Client: The target is a bacterial DUF2283 domain-containing protein.

Target sequence: MKLEYDAEADAAYIRLSDKLSHQTEEESDVCIVDYDEKGHVVAIELLSVFGFAGTSLYALVQKGLLSSENAESLLRELRNALVTA

Starting nanobody: QVQLQESGGGLVMTGGSLRLSCAVSGRTYVGYIIAWFRQAPGKEREFVSGMRGINDETYSADSVKDRFTISRDKTKNTVYLQMNSLKPEDTAVYYCAAYRLGTVDGIPDASAYAYWGQGTQVTVSS

Backbone model:
Amino acid sequence: MKLEYDAEADAAYIRLSDKLSHQTEEESDVCIVDYDEKGHVVAIELLSVFGFAGTSLYALVQKGLLSSENAESLLRELRNALVTA
Amino acid sequence: QVQLQESGGGLVMTGGSLRLSCAVSGRTYVGYIIAWFRQAPGKEREFVSGMRGINDETYSADSVKDRFTISRDKTKNTVYLQMNSLKPEDTAVYYCAAYRLGTVDGIPDASAYAYWGQGTQVTVSS
Repeated sequence: MKLEYDAEADAAYIRLSDKLSHQTEEESDVCIVDYDEKGHVVAIELLSVFGFAGTSLYALVQKGLLSSENAESLLRELRNALVTA
Repeated sequence: QVQLQESGGGLVMTGGSLRLSCAVSGRTYVGYIIAWFRQAPGKEREFVSGMRGINDETYSADSVKDRFTISRDKTKNTVYLQMNSLKPEDTAVYYCAAYRLGTVDGIPDASAYAYWGQGTQVTVSS
């Protein structure tokens, strides 16, 4: 799991897998998800991270697309990125 | 859905400069790579230069990296290719292409790109 944060755009790009993206869906106005051919999540793009990262990640947890453990780990990384940005 | 439109091609003398534009229609996402490819008659498309949306990392082919510069204007959703010190070997149709970055750290080859512009002709005369 690899996270990149762009402070100028307030956006994050999260890779969960080395598999190719087969399909991209806007799950919300601030959460874009890439899926492989089998429908598994391979990447997540978060917009407006300062205001909406938690809401976006926990919505994916509620849909069964992301584990709660992974969502908490990602939020810790994002909080650290926001402090150092 | 992403749509791409190139402009700025034309005829130029050896040693001259051109600036190509790639207008990107649709919502800009940091997860896209926008890249320039070129194709001379009878040859395969070759990578020229590309840019990741996240943190604006850039990549260029060795043959052009000291002459061509890729950049973007985030407010216009436009990617540029500044071509300096042009040579006859640079004559080609130049294409802008987009790839949704999901799994690869670098620039994938042409077969990975899902979205392509129509191309713009660059002709460099002696």

Consultant: Everything said here about structures and binding comes from computational prediction rather than measurement.

Client: Is T103Y, in the binder's CDR3, likely to hurt the interaction?

Consultant: No, predicted binding stays about the same. Threonine rests against target D18 and L20, whereas tyrosine only grazes target R15, and binder D105 loses its salt bridges to target K2 and R15. The starting sequence remains the working design.

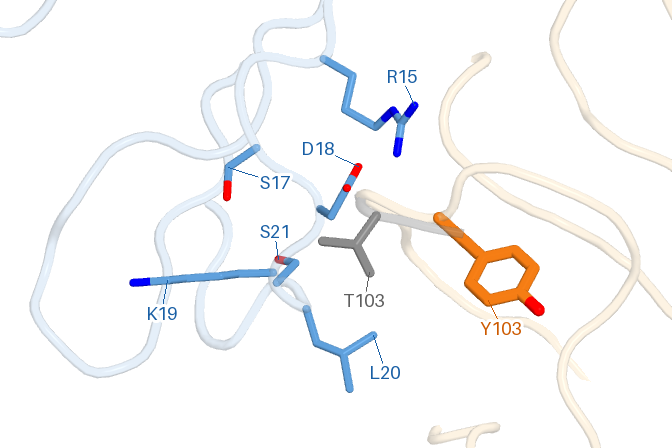
T103Y near target R15, D18 and L20, with the old side chain gray, the new one orange and target residues blue. Only one of the repeated predictions is pictured each time, with dashes for its possible hydrogen bonds; the text counts only contacts that most of the models share.

Client: Does pairing R100I with G102V in CDR3 do anything to binding?

Consultant: Yes, it weakens predicted binding, so neither replacement stays. Binder R100 forms salt bridges with target D34 and E45, which isoleucine cannot do, while binder G102 lightly brushes the surface around target Y13 and S21. The variant has no reliable modelled placement, and the two effects cannot be separated.

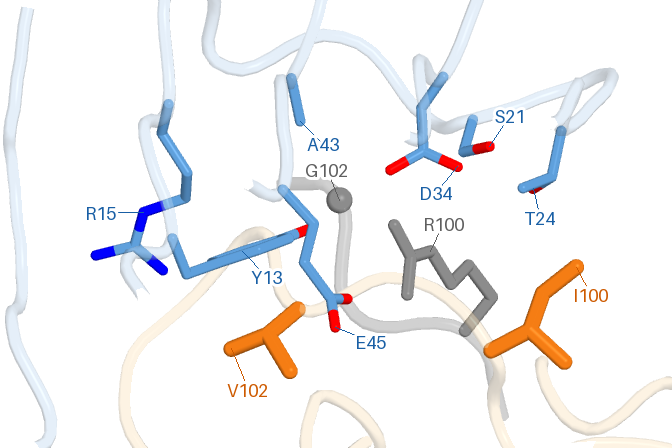
R100I and G102V laid onto the earlier design's pose, near target Y13, S21, D34 and E45.

Client: Should G102H alone be considered a downgrade from the working design?

Consultant: No, it is predicted to be a lateral move. Histidine trades glycine's glancing contacts for packing against target L20. There seems to be room for a side chain in this pose, but no reward, so glycine stays.

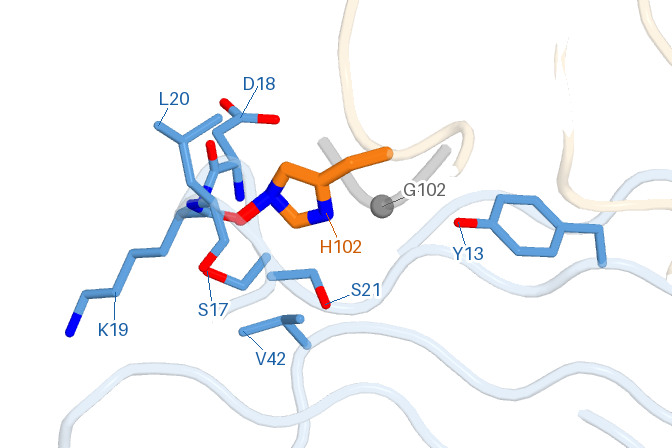
G102H near target Y13, L20 and S21.

Client: Is the CDR3 variant D105E a weaker or stronger partner?

Consultant: Apparently neither, in the predictions. The longer glutamate preserves the negative charge and the salt bridges to target K2 and R15. Its added packing against R15 brings no evident benefit, and the working design keeps aspartate.

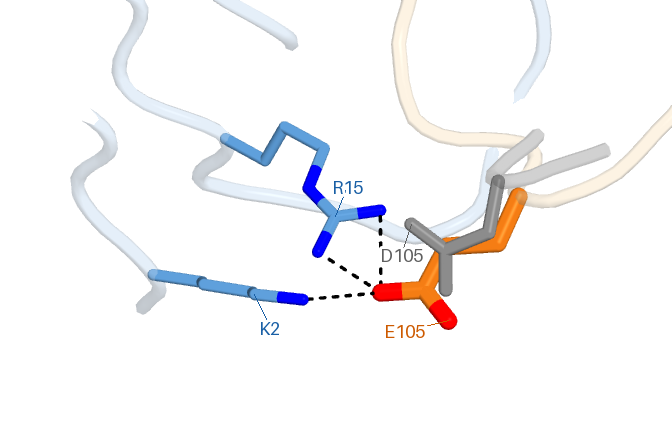
D105E beside target K2 and R15.

Client: Are R52I in CDR2 and R100G in CDR3 tolerated together without loss of affinity?

Consultant: No, predicted affinity falls, and the pair is dropped. Binder R52 pairs with target E4, and binder R100 with target D34 and E45. Without these arginines, no dependable binding arrangement emerges. Lost charge pairing is a plausible cause, though each replacement's share is unknown.

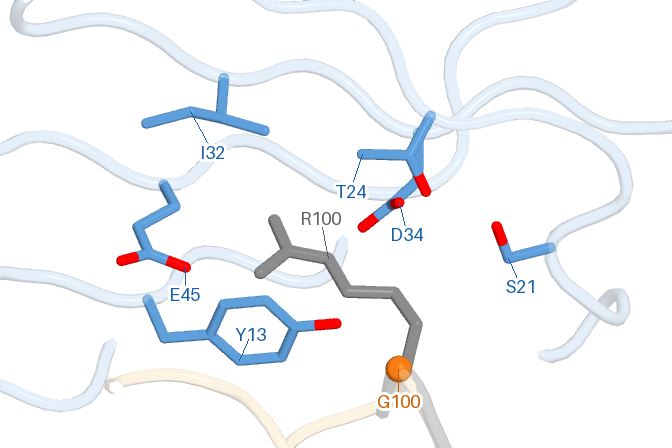
R100G laid onto the earlier design's pose, near target D34 and E45.

Client: Is R100S by itself likely to hurt?

Consultant: Yes, it is predicted to hurt, and the binder's placement is again uncertain. Serine is polar, but short and uncharged, so it cannot reproduce the salt bridges to target D34 and E45. Every variant lacking this arginine fares worse, suggesting that the acidic patch needs a long, positive partner. Binder R100 stays.

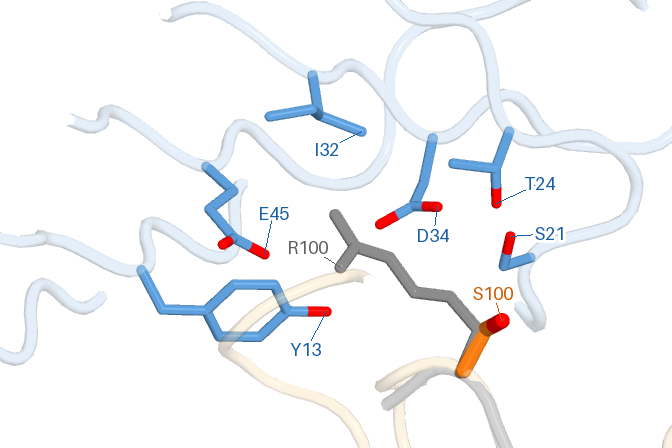
R100S laid onto the earlier design's pose, near target T24, D34 and E45.

Client: Does N55G in CDR2 affect binding at all?

Consultant: Yes, it greatly strengthens predicted binding, and this variant becomes the working design. Asparagine lies against target D6 and makes a backbone hydrogen bond to it, while glycine merely skims target E4.

The pose shifts, however, bringing binder R27 against target I32, binder I54 against target Y13, and binder K74 against target D6. Binder L101 gives up its backbone hydrogen bond to target Y13, and binder D105 its salt bridges. Glycine's small size and flexibility may permit a better overall fit that outweighs those losses.

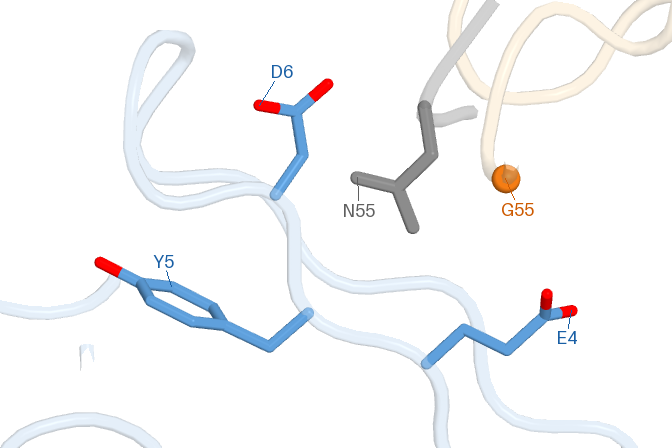
N55G beside target E4, Y5 and D6.

Client: Is G102M in CDR3 a downgrade from this working design?

Consultant: Yes, a large predicted downgrade, so it is set aside. In the shifted pose, binder G102 and target S21 share a backbone-to-backbone hydrogen bond. Methionine packs against S21 without that bond. Histidine is tolerated in the earlier pose, so bulk here probably becomes costly once the backbones pair.

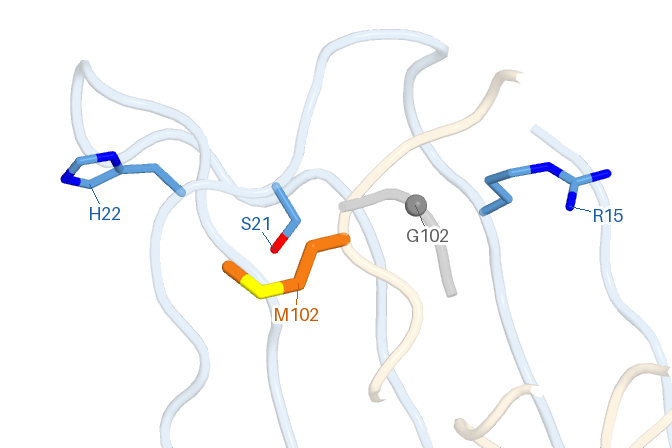
G102M near target R15, S21 and H22.

Client: Does G53L in CDR2 make a weaker or stronger partner?

Consultant: Much weaker, by prediction, so glycine stays. Either residue makes only marginal contact with target D6, but the pose moves. Binder R52 ends up near the like-charged target R15, binder T28 loses a hydrogen bond to target E45, and the recently gained packing of binder R27 and K74 disappears. New bonds to target E8 and E45 apparently fail to compensate. Leucine may force an unfavorable loop shape.

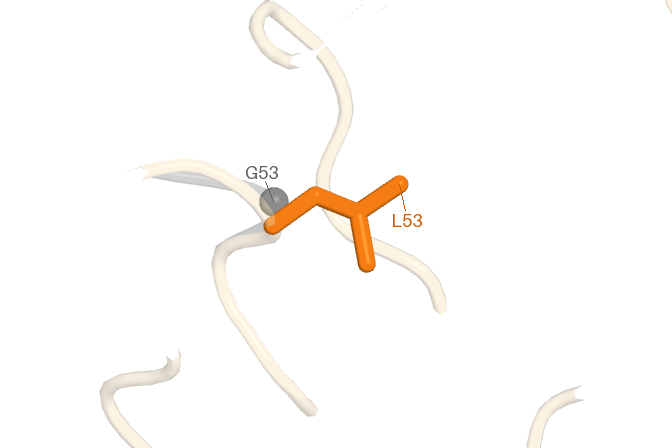
G53L, with no target residue close enough to be drawn.

Client: Is Y99V in CDR3 tolerated without loss of affinity?

Consultant: Yes, and predicted affinity even improves, so it joins the working design. Neither residue touches the target consistently. Elsewhere, binder T103 gains packing against target S21, while binder T28 and V30 lose contacts with target E45. These changes do not clearly explain the gain.

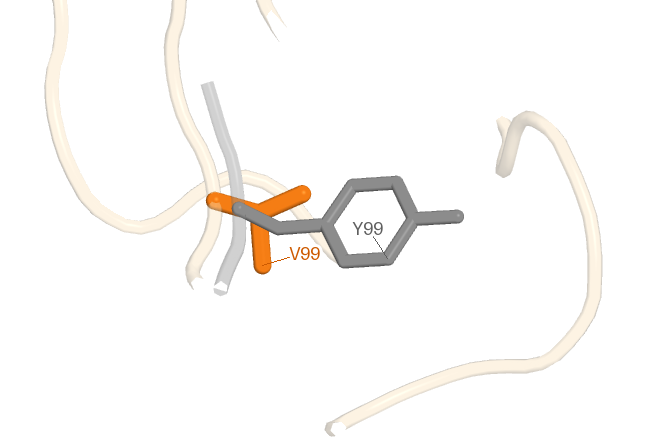
Y99V, with no target residue near enough to be shown.

Client: Is combining V99I with T103Y in CDR3 likely to hurt?

Consultant: No, the predictions say it should help, and both enter the working design. Binder position 99 still makes no lasting contact. Where threonine meets only target S21, tyrosine lies along target S21, H22 and Q23, hydrogen bonding to the backbone of Q23 and T24 and to the T24 side chain. Binder R100 also gains a hydrogen bond to target T24.

A broad ring with a hydroxyl seems suited to this stretch. Yet T103Y is neutral in the starting design, so the benefit may depend on the shifted pose or on isoleucine, and neither replacement earns sole credit.

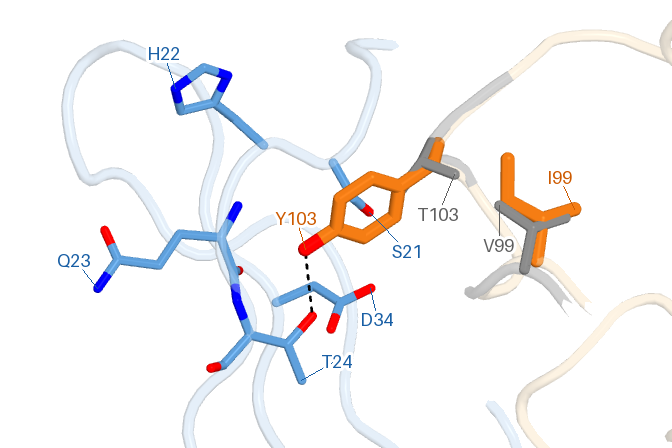
V99I and T103Y, with target S21, H22, Q23 and T24.

Client: Does V104Y, next along CDR3, do anything to binding?

Consultant: Not really, it is computed to be neutral. Both side chains just brush target L20, so the larger ring seems to find little to hold. Binder R100 gains packing against target D34, but the working design keeps valine.

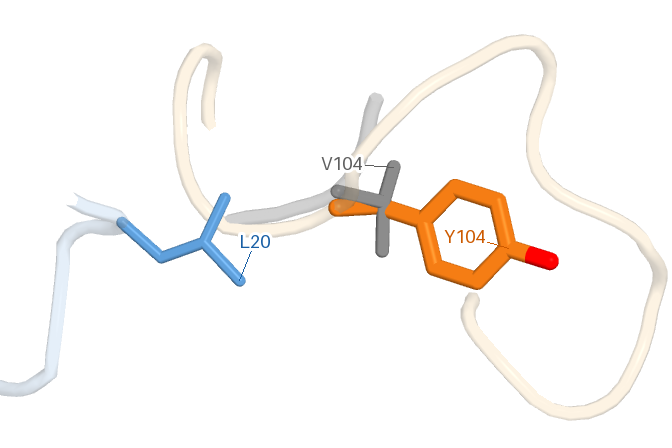
V104Y near target L20.

Client: Should R52F in CDR2 count as a downgrade?

Consultant: Yes, a predicted downgrade, and arginine stays. The salt bridge to target E4 disappears, and phenylalanine finds no stable contact in its place. Binder T28 also loses its packing against target L47. This site appears to need positive charge more than bulk.

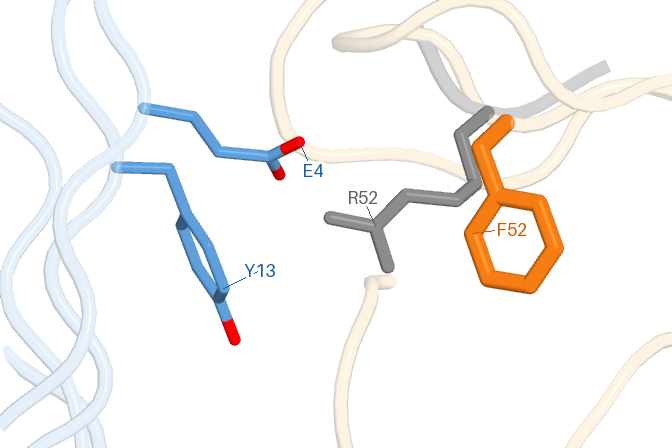
R52F near target E4 and Y13.

Client: Is the CDR2 variant I54A a weaker or stronger partner?

Consultant: Far weaker, as modelled, so it is not kept. Isoleucine spans target strand residues E4, Y5, D6, A12 and Y13, whereas alanine reaches only E4. Binder R100 also loses its hydrogen bond to target T24. The larger hydrophobic side chain probably anchors the loop by covering this surface.

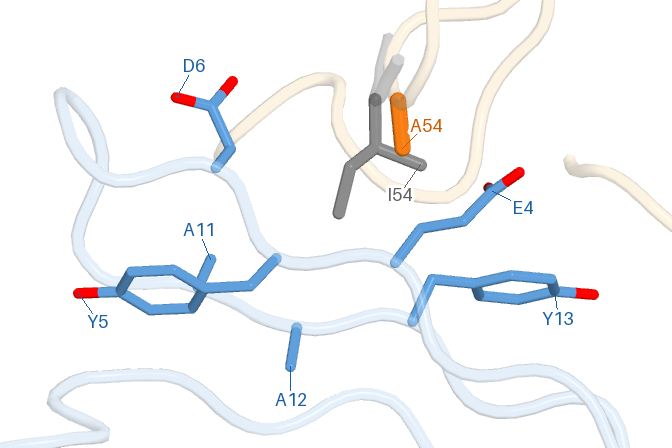
I54A beside target E4, Y5, D6, A12 and Y13.

Client: Is G31R in CDR1 tolerated without loss of affinity?

Consultant: No, predicted affinity drops sharply, and glycine stays. Glycine scarcely meets target E45, while arginine forms a salt bridge with it and packs against both it and target I32. Binder R27 gains a hydrogen bond to the target D29 backbone, and binder Y103 loses packing against target Q23. The contacts do not explain so large a drop, but they show that an extra salt bridge is no guarantee of improvement.

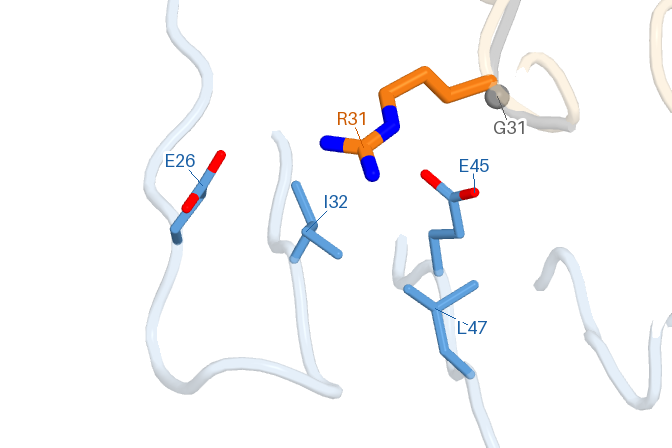
G31R near target E26, I32, E45 and L47.

Client: Are I54M and G55Q together in CDR2 likely to hurt?

Consultant: Yes, they are expected to weaken binding, and neither is kept. Methionine covers much the same surface as isoleucine, exchanging target Y5 for A11, while binder V30 loses its own contact with target A11. Glutamine presses against target E4, which glycine only skims. Giving up glycine's flexibility or isoleucine's branched shape could be responsible.

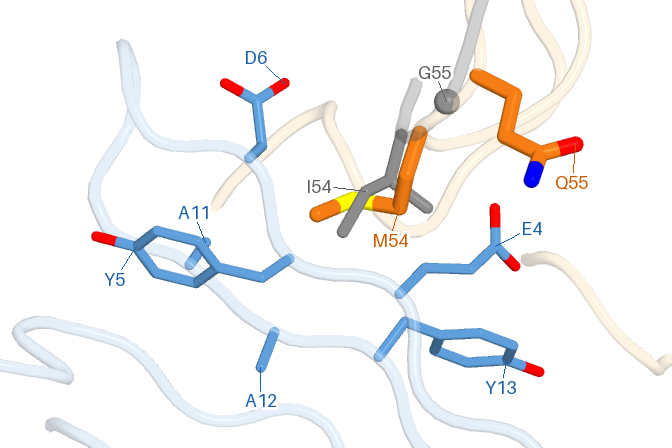
I54M and G55Q near target E4, Y5, D6, A11 and Y13.

Client: Which design is best overall?

Consultant: The working design carrying N55G, Y99I and T103Y, which is predicted to bind far better than the start and has a confidently modelled interface.

Final sequence: QVQLQESGGGLVMTGGSLRLSCAVSGRTYVGYIIAWFRQAPGKEREFVSGMRGIGDETYSADSVKDRFTISRDKTKNTVYLQMNSLKPEDTAVYYCAAIRLGYVDGIPDASAYAYWGQGTQVTVSS

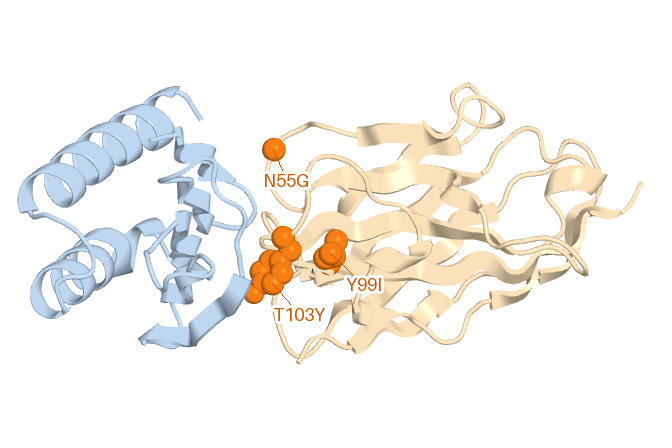
The whole final complex, with the target pale blue, the binder pale orange and side chains that differ from the start as orange spheres.

Client: What does this target want from a binder?

Consultant: The predictions favor long, positive side chains facing its acidic strands: binder R100 at target D34 and E45, and binder R52 at target E4. Binder R27 and framework R72 likewise pair with target E26 and D6, respectively, although no variant tests them.

They also favor a substantial hydrophobic residue, here isoleucine, at binder position 54, with binder L101 joining it against target Y13. Along target S21 to T24, the preferred arrangement is binder Y103, accompanied by an aliphatic residue at binder position 99. Glycine is favored at binder positions 31, 53 and 55, and at 102 once its backbone pairs with target S21.

The predictions argue against removing the charge at binder positions 52 and 100, shrinking position 54, or loading those glycine sites with bulky side chains, even when doing so adds a contact.